Target, 2,3,4,5-tetrahydropyridine-2,6-dicarboxylate N-succinyltransferase from unclassified Acidobacteriota: MHLSAGSQIGGVLEPVGALPVIVEDDVLIGGNCGLYEGTVLKQRAMIGAGTILTGSTPLYDLVRGEVYRMEGDAPLVIPSDVVVVPGSRAIAAGQGKQWDISIYTPVIKYRDSKTGLSIRLEELLR

Starting nanobody, numbered sequentially along its chain: QVQLVESGGGVVQPGRSLRLSCAASGSTSSIYSMGWYRQAPGKQRELVASIYIAYGRTNYADSVKGRFTISRDNSKNTMYLQMNSLKPEDTAVYYCYAKALVQVGDGWYRATRYWGQGTQVTVSS

Folding the sequences together gives this model.
């Protein structure tokens, strides 16, 4: 029996001393995700297809209006029971603002929703 | 499905060494982490050592650092715990575990933990 996950847990060159990636039980991961060093995924988090999680990119919580970041030696924590999907944020200064460019960032789209296969992919991408 | 079988437990005198093995079978290509927990009578199960396979990164409980070494033989899907300088406090049932990505739907994978049956390690004079 073979599993080709289509998603990666670490798989980019890591600096010496980088924090590990920690994935707790019952996390659900869609295809083509990258889970990289400096992140902790708490129980039953659901990671929608195409999501990249790194310690360097903030996680925007659209449900609670909060922003989570890696701070010092503390990793970026993806809370339990959330659904994370790809999103973007506007660049606030400089040439990026002048050009009206947005940059990728992951977002929490749902909280405390039942996890599992009942959530359709198109719902996650809206 | 992943099955785990531990071996190498036994009774030894303090200061001696043991090597535990954990052979994985089944859907082993989906395993991304393995490690050991232990449970002494009347105590909670505690993490002893772990390894994340893609990184080769290991972690150890403070109580075993410098004495225990976790390693893995990729060709045999077997993980080892070399336990040196054993102390009576290391007496416990040692459980192997594996974390794997298990497909649960079209395009979805769940991080799932599997346990072995445990092997007894007793350190006594």
């Amino acid at each position: 029996m073979h599993l080709s996950a289509g998603s990666q847990i670490g798989g980019v060159l890591e600096p010496v001393g980088a924090l590990p990636v920690i994935v707790e039980d019952d996390v659900l991961i869609g295809g083509n995700c990258g889970l990289y060093e400096g992140t902790v995924l708490k129980q039953r988090a659901m990671i929608g297809a195409g999501t990249i999680l790194t310690g360097s990119t903030p996680l925007y919580d659209l449900v609670r209006g909060e922003v989570y970041r890696m701070e010092g030696d503390a990793p970026l924590v993806i809370p339990s029971d959330v659904v994370v999907v790809p999103g973007s944020r506007a660049i606030a200064a400089g040439q990026g603002k002048q050009w009206d460019i947005s940059i990728y960032t992951p977002v929490i789209k749902y909280r405390d929703s039942k996890t599992g296969l009942s959530i359709r992919l198109e719902e996650l991408l809206r | 499905q992943v099955q785990l079988v531990e071996s190498g437990g036994g009774v030894v005198q303090p200061g001696r060494s043991l090597r535990l093995s954990c052979a994985a079978s089944g859907s082993t290509s989906s395993i991304y982490s393995m490690g050991w927990y232990r449970q002494a009578p009347g105590k909670q199960r505690e993490l002893v050592a772990s390894i994340y396979i893609a990184y080769g990164r290991t972690n150890y409980a403070d109580s075993v650092k410098g004495r225990f070494t976790i390693s893995r033989d990729n060709s045999k899907n077997t993980m080892y715990l070399q336990m040196n300088s054993l102390k009576p406090e290391d007496t416990a049932v040692y459980y192997c575990y594996a974390k794997a990505l298990v497909q649960v739907g079209d395009g979805w994978y769940r991080a799932t933990r599997y346990w072995g049956q445990g092997t007894q390690v007793t350190v006594s004079s």

Every structure and binding outcome here is a computational prediction, not a measurement.

## Variant 1

Problem: How do V104I and A111G, both in CDR3, affect the starting template?

Solution: The pair is computed to be strongly unfavorable, and the template stays. Binder Val104 only grazes target Leu28, whereas Ala111 packs against target Val27 and forms backbone hydrogen bonds with Asp26 and Val27. The variant cannot be placed reliably, but glycine's flexibility may loosen that backbone pairing.

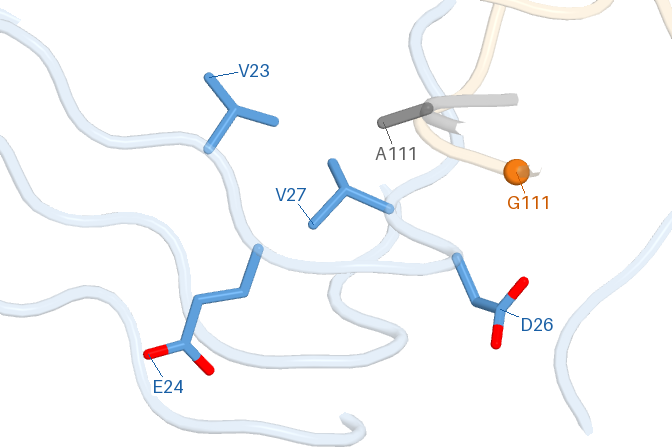
A111G overlaid on the template's pose near target Val23, Asp26 and Val27, with the old side chain gray, the new orange and target residues blue. The close-ups each come from a single predicted structure, whose polar contacts are dashed; a bond that most other predictions lack is treated as absent in the text.

## Variant 2

Problem: What follows from Y109R and R110K in CDR3?

Solution: Predicted binding is about unchanged, so neither is kept. Arg109 trades tyrosine's contacts with target Leu3 and Ser4 for packing at Gly6, preserving the backbone hydrogen bond to Ile29. Lys110, like arginine, lies against target Asp26 and Leu28, and adds a salt bridge to Asp26. Gains and losses may cancel.

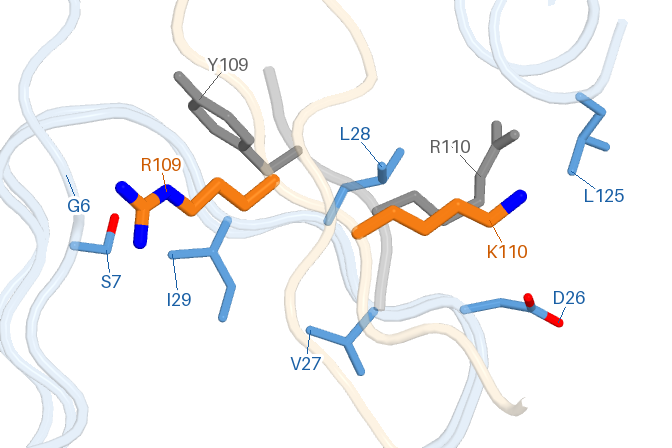
Y109R and R110K beside target Gly6, Asp26, Leu28 and Ile29.

## Variant 3

Problem: How does Y55T in CDR2 fare with R113Y in CDR3?

Solution: This variant is predicted to bind far worse and is dropped. In the template, Tyr55 hydrogen-bonds to target Glu14 and covers Pro20 and Val21, while Arg113 forms a salt bridge with Asp25. No dependable pose emerges; losing either the ring or the charge could be responsible.

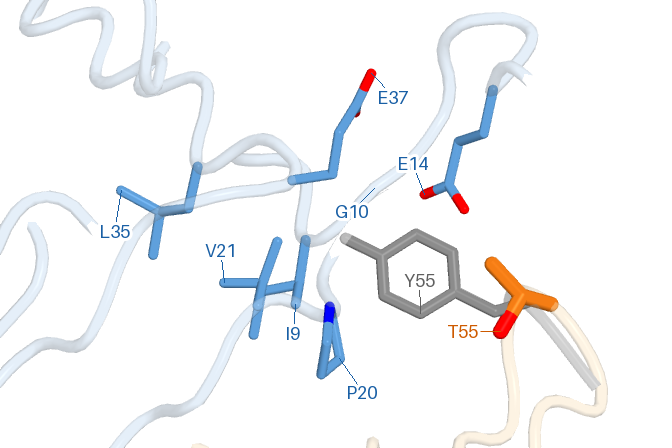
Y55T overlaid on the template's pose near target Glu14, Pro20 and Val21.

## Variant 4

Problem: What happens with S29T in CDR1 and L101A in CDR3?

Solution: The result is inferior by the score, leaving the template in place. Binder Ser29 hardly reaches target Met1, but Leu101 rests on the hydrophobic strand residues Leu3, Ile9 and Ile29. Alanine is probably too small to cover them, though the variant's pose is uncertain.

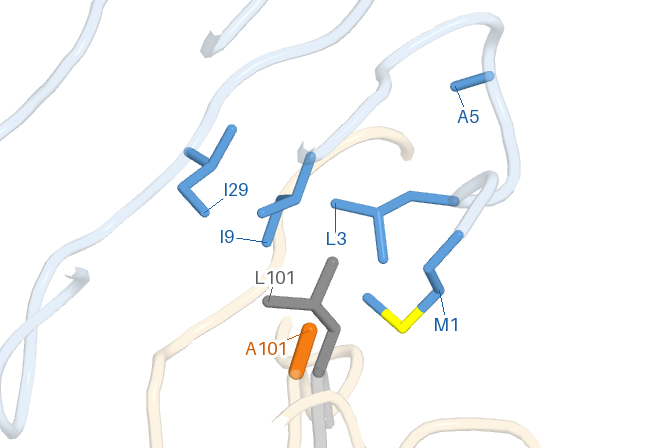
L101A beside target Leu3, Ile9 and Ile29.

## Variant 5

Problem: What is the effect of Y109I and R113H in CDR3?

Solution: Together they are computed to be very unfavorable and are discarded. Without a trustworthy pose, the cause is open. Branched isoleucine may fit poorly where Tyr109 meets target Leu3, Ser4 and Ile29, and short, mostly neutral histidine is unlikely to reproduce the salt bridge to Asp25.

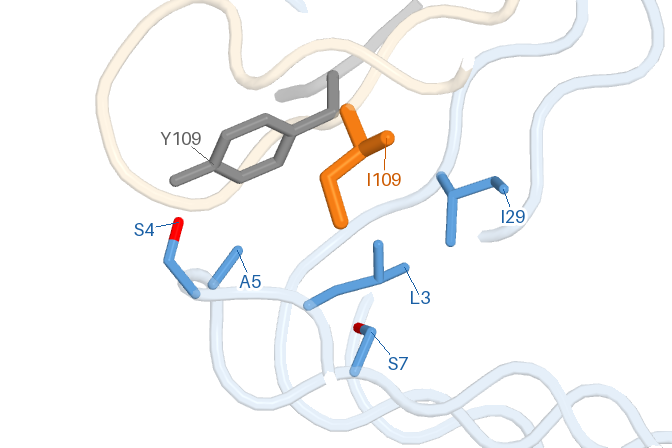
Y109I beside target Leu3, Ser4 and Ile29.

## Variant 6

Problem: How does the template respond to S29E and L101H?

Solution: The variant is far inferior by the score and is set aside. Its placement is unresolved. Glutamate adds charge at a marginal contact, while histidine puts polar atoms where leucine meets target Leu3, Ile9 and Ile29, plausibly the greater cost.

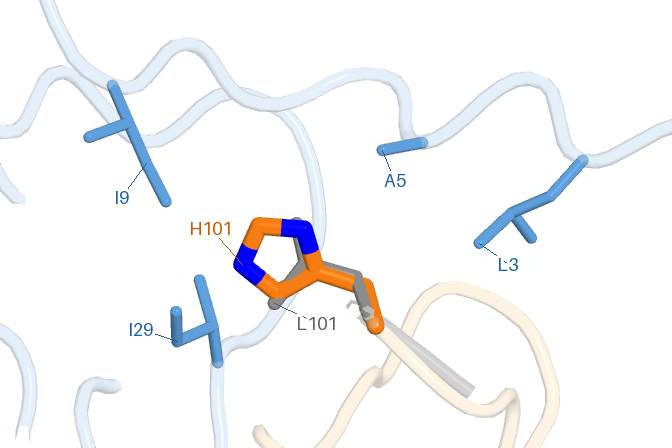
L101H overlaid on the template's pose near target Leu3, Ile9 and Ile29.

## Variant 7

Problem: What do V104M and R110V do in CDR3?

Solution: Predicted binding is worse, so the template stands. Binder Val104 contributes little contact, whereas Arg110 lies along target Asp26 and Leu28. Valine lacks both its reach and its charge, a possible explanation that the unreliable pose cannot confirm.

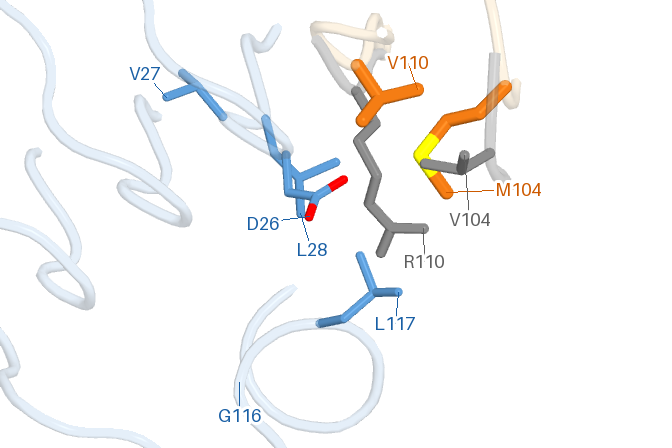
R110V and V104M near target Asp26, Leu28 and Leu117.

## Variant 8

Problem: Where do G105L and Y109W in CDR3 lead?

Solution: The pair is computed to be favorable and enters the template. Trp109 keeps the backbone hydrogen bond to target Ile29 and packs against Ser4, Ala5, Gly30 and Gly31, giving up tyrosine's Leu3 contact and Ser4 hydrogen bond. Position 105 has no consistent contact before or after. The broad indole may suit these small residues, but its effect is not isolated.

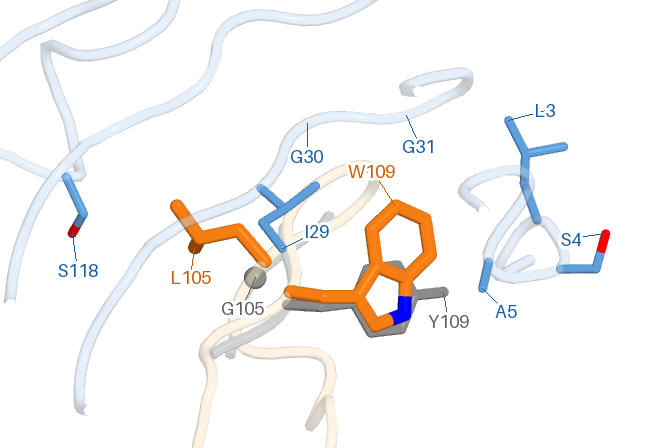
Y109W and G105L near target Ser4, Ala5, Ile29, Gly30 and Gly31.

## Variant 9

Problem: How do A54S and R57V in CDR2 compare with the template?

Solution: They are about level by the score and are not adopted. Position 54 remains peripheral. Val57 still packs on target Pro20 but loses arginine's hydrogen bond to the Ala18 backbone, and binder Tyr52 loses one to the Val23 backbone. Neither bond appears essential.

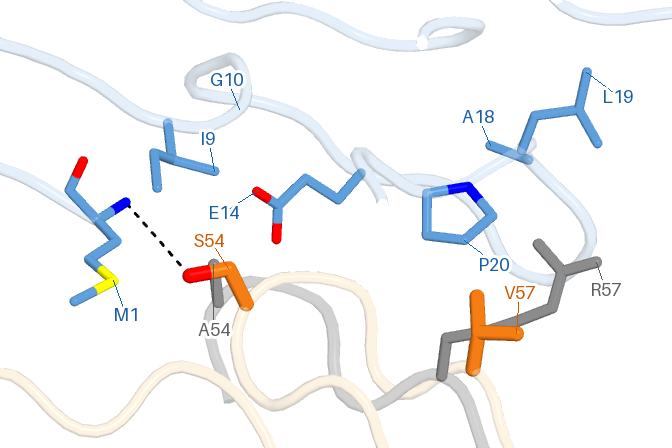
R57V and A54S near target Met1, Glu14, Ala18 and Pro20.

## Variant 10

Problem: What does L101F do on its own?

Solution: This variant is predicted to bind better and becomes the template. Leucine, in the preceding template, contacts target Ile9 and Ile29; phenylalanine keeps both and also reaches Met1, Leu3 and Val23. The larger nonpolar ring probably fills this hydrophobic patch more completely.

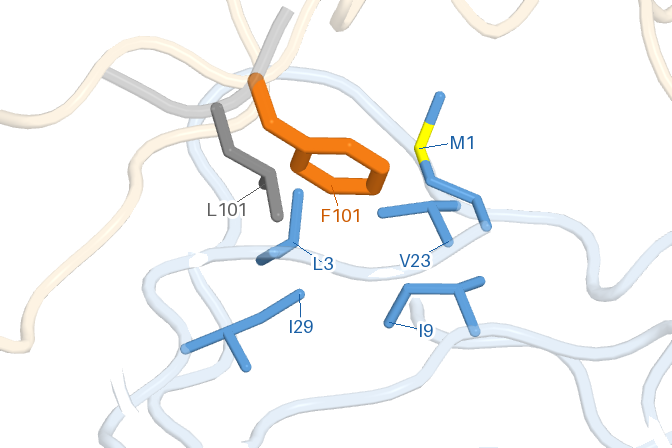
L101F among target Met1, Leu3, Ile9, Val23 and Ile29.

## Variant 11

Problem: What comes of I31Y in CDR1 with V104A in CDR3?

Solution: The computed effect is strongly unfavorable, and both are dropped. Binder Ile31 just brushes target Met1, while Val104 now packs on the helix residue Leu125. Alanine may lose that packing, or tyrosine may crowd the interface; no credible pose distinguishes the two.

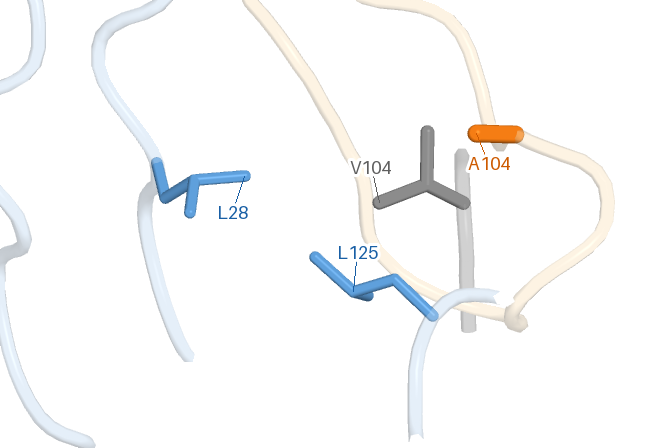
V104A overlaid on the template's pose near target Leu28 and Leu125.

## Variant 12

Problem: How do R57N and F101W fare together?

Solution: They are inferior by the score, so Phe101 and Arg57 stay. Asn57 has only glancing contact with target Pro20, where arginine packs. Trp101 gains Val27 but loses Met1. Binder Tyr32 also loses Met1, and Trp108 loses Met46, despite added contacts with the target helix. The bulkier ring may shift the fit.

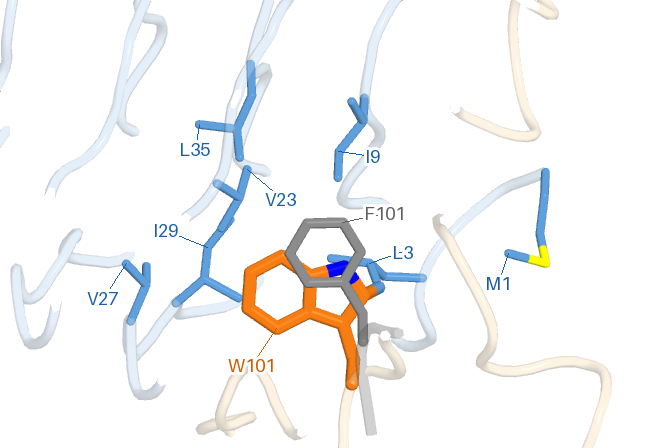
F101W among target Met1, Leu3, Ile9, Val23, Val27 and Ile29.

## Variant 13

Problem: What happens when L105K accompanies R113K in CDR3?

Solution: The variant is predicted to bind worse and is not kept. Leu105 now packs on target Leu124 and Leu125; lysine retains both and adds packing and a hydrogen bond to Arg126 at its backbone. Lys113 keeps the Asp25 salt bridge but loses arginine's packing there. Contacts explain little here, though a charge beside leucines may be costly.

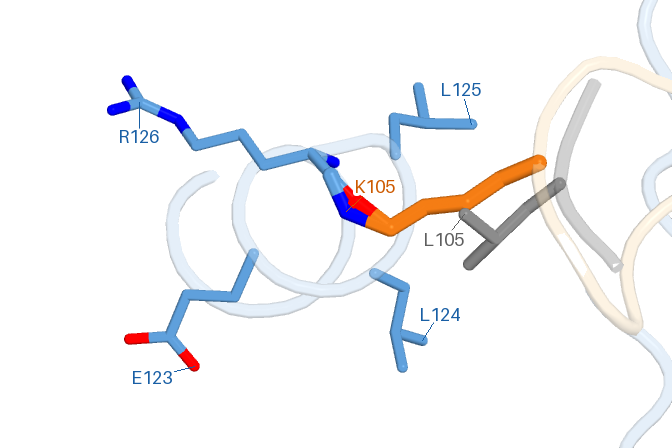
L105K beside target Leu124, Leu125 and Arg126.

## Variant 14

Problem: What do S30A and Y32F in CDR1 change?

Solution: The computed effect is roughly neutral, and the template remains. Ala30 loses serine's faint contact with target Met1. Phe32 keeps Met1 and Val23 and gains Ile9, but cannot make tyrosine's hydrogen bond to the Val23 backbone. Binder Lys99 supplies one instead, possibly compensating, while Gly107 loses its bond to target Gly31.

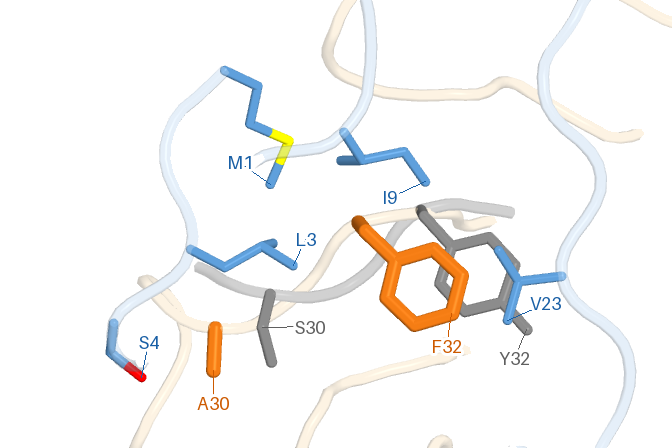
Y32F and S30A near target Met1, Ile9 and Val23.

## Variant 15

Problem: How does CDR3 respond to L105P and R110L?

Solution: These changes are computed to be unfavorable and are discarded. Pro105 loses the packing on target Leu124 and Leu125, and the backbone hydrogen bond between binder Gly107 and target Gly31 disappears, suggesting a reshaped loop. Leu110 still contacts Asp26 and Leu28 but offers the aspartate no positive charge.

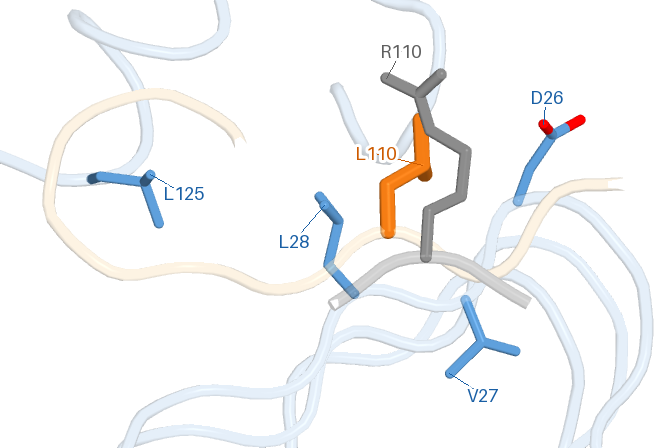
R110L beside target Asp26 and Leu28.

## Variant 16

Problem: What results from S30K and F101Y?

Solution: Binding is predicted to be worse, so the template is unchanged. Lys30 improves on serine's faint contact, packing on target Met1 and hydrogen-bonding to its backbone. Tyr101 loses Met1 while keeping Leu3, Ile9, Val23 and Ile29. Its hydroxyl may be poorly accommodated in this nonpolar patch.

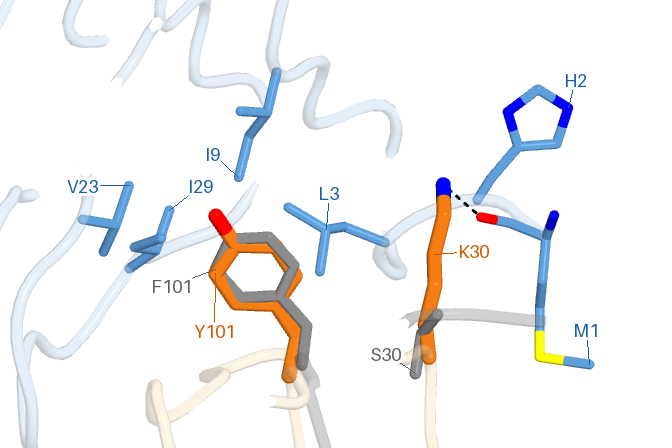
F101Y and S30K near target Met1, Leu3, Ile9, Val23 and Ile29.

## Variant 17

Problem: What is the effect of Y32N alone?

Solution: It is inferior by the score, and tyrosine stays. Asn32 still contacts target Met1 but loses both the packing and the hydrogen bond at Val23. Since phenylalanine is tolerated in variant 14, the ring probably matters more than the hydroxyl.

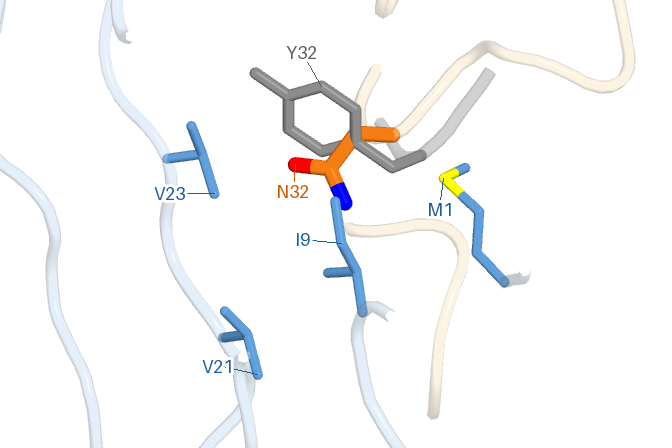
Y32N beside target Met1 and Val23.

## Variant 18

Problem: How does R57T in CDR2 combine with K99L in CDR3?

Solution: The variant is superior by the score, and both changes are kept. Thr57 has less contact with target Pro20 than arginine, and Leu99, like lysine, only skims Val23 and Asp25, so local contacts do not explain the gain. Elsewhere, binder Tyr55 gains a hydrogen bond to target Glu37 and Leu105 reaches Leu121, suggesting a small repositioning.

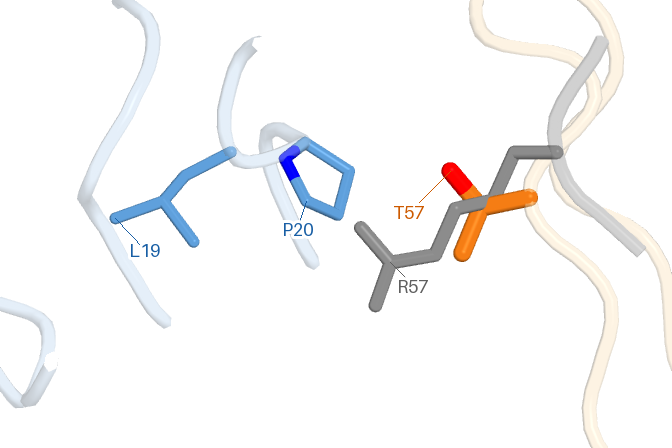
R57T beside target Leu19 and Pro20.

## What this target wants

The best design carries R57T, K99L, L101F, G105L and Y109W: QVQLVESGGGVVQPGRSLRLSCAASGSTSSIYSMGWYRQAPGKQRELVASIYIAYGTTNYADSVKGRFTISRDNSKNTMYLQMNSLKPEDTAVYYCYALAFVQVLDGWWRATRYWGQGTQVTVSS

It is predicted to bind far better than the starting nanobody, with moderate confidence in the modelled interface.

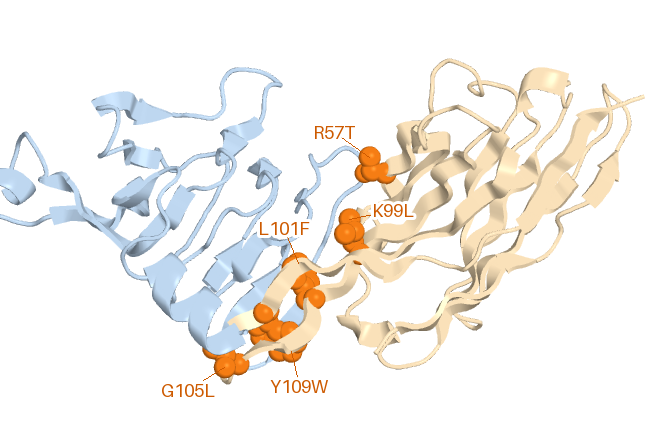
The final complex, with the target pale blue, the binder pale orange and side chains that differ from the start as orange spheres.

The predictions favor a CDR3 that pairs its backbone with the target: Ala111 with Asp26 and Val27, Trp109 with Ile29, and Gly107 with Gly31. The clearest side-chain preference is phenylalanine at 101, over the hydrophobic patch of target Met1, Leu3, Ile9, Val23 and Ile29. Trp108, never varied, covers target Leu28, Met46 and Ile47, and Leu105 meets the helix at Leu121.

Around this core, the models favor tryptophan at 109, a long positive side chain at 110 beside target Asp26, and arginine at 113 against Asp25. Aromatic rings at 32, 52 and 55 cover the target loop from Pro20 to Val23, while position 57 needs no arginine.

The predictions disfavor shrinking position 32 to asparagine. With less certainty, because these changes come in pairs, they also disfavor small, polar or oversized residues at 101, uncharged ones at 110 and 113, proline or lysine at 105, glycine at 111, and replacing Val104 or Tyr55.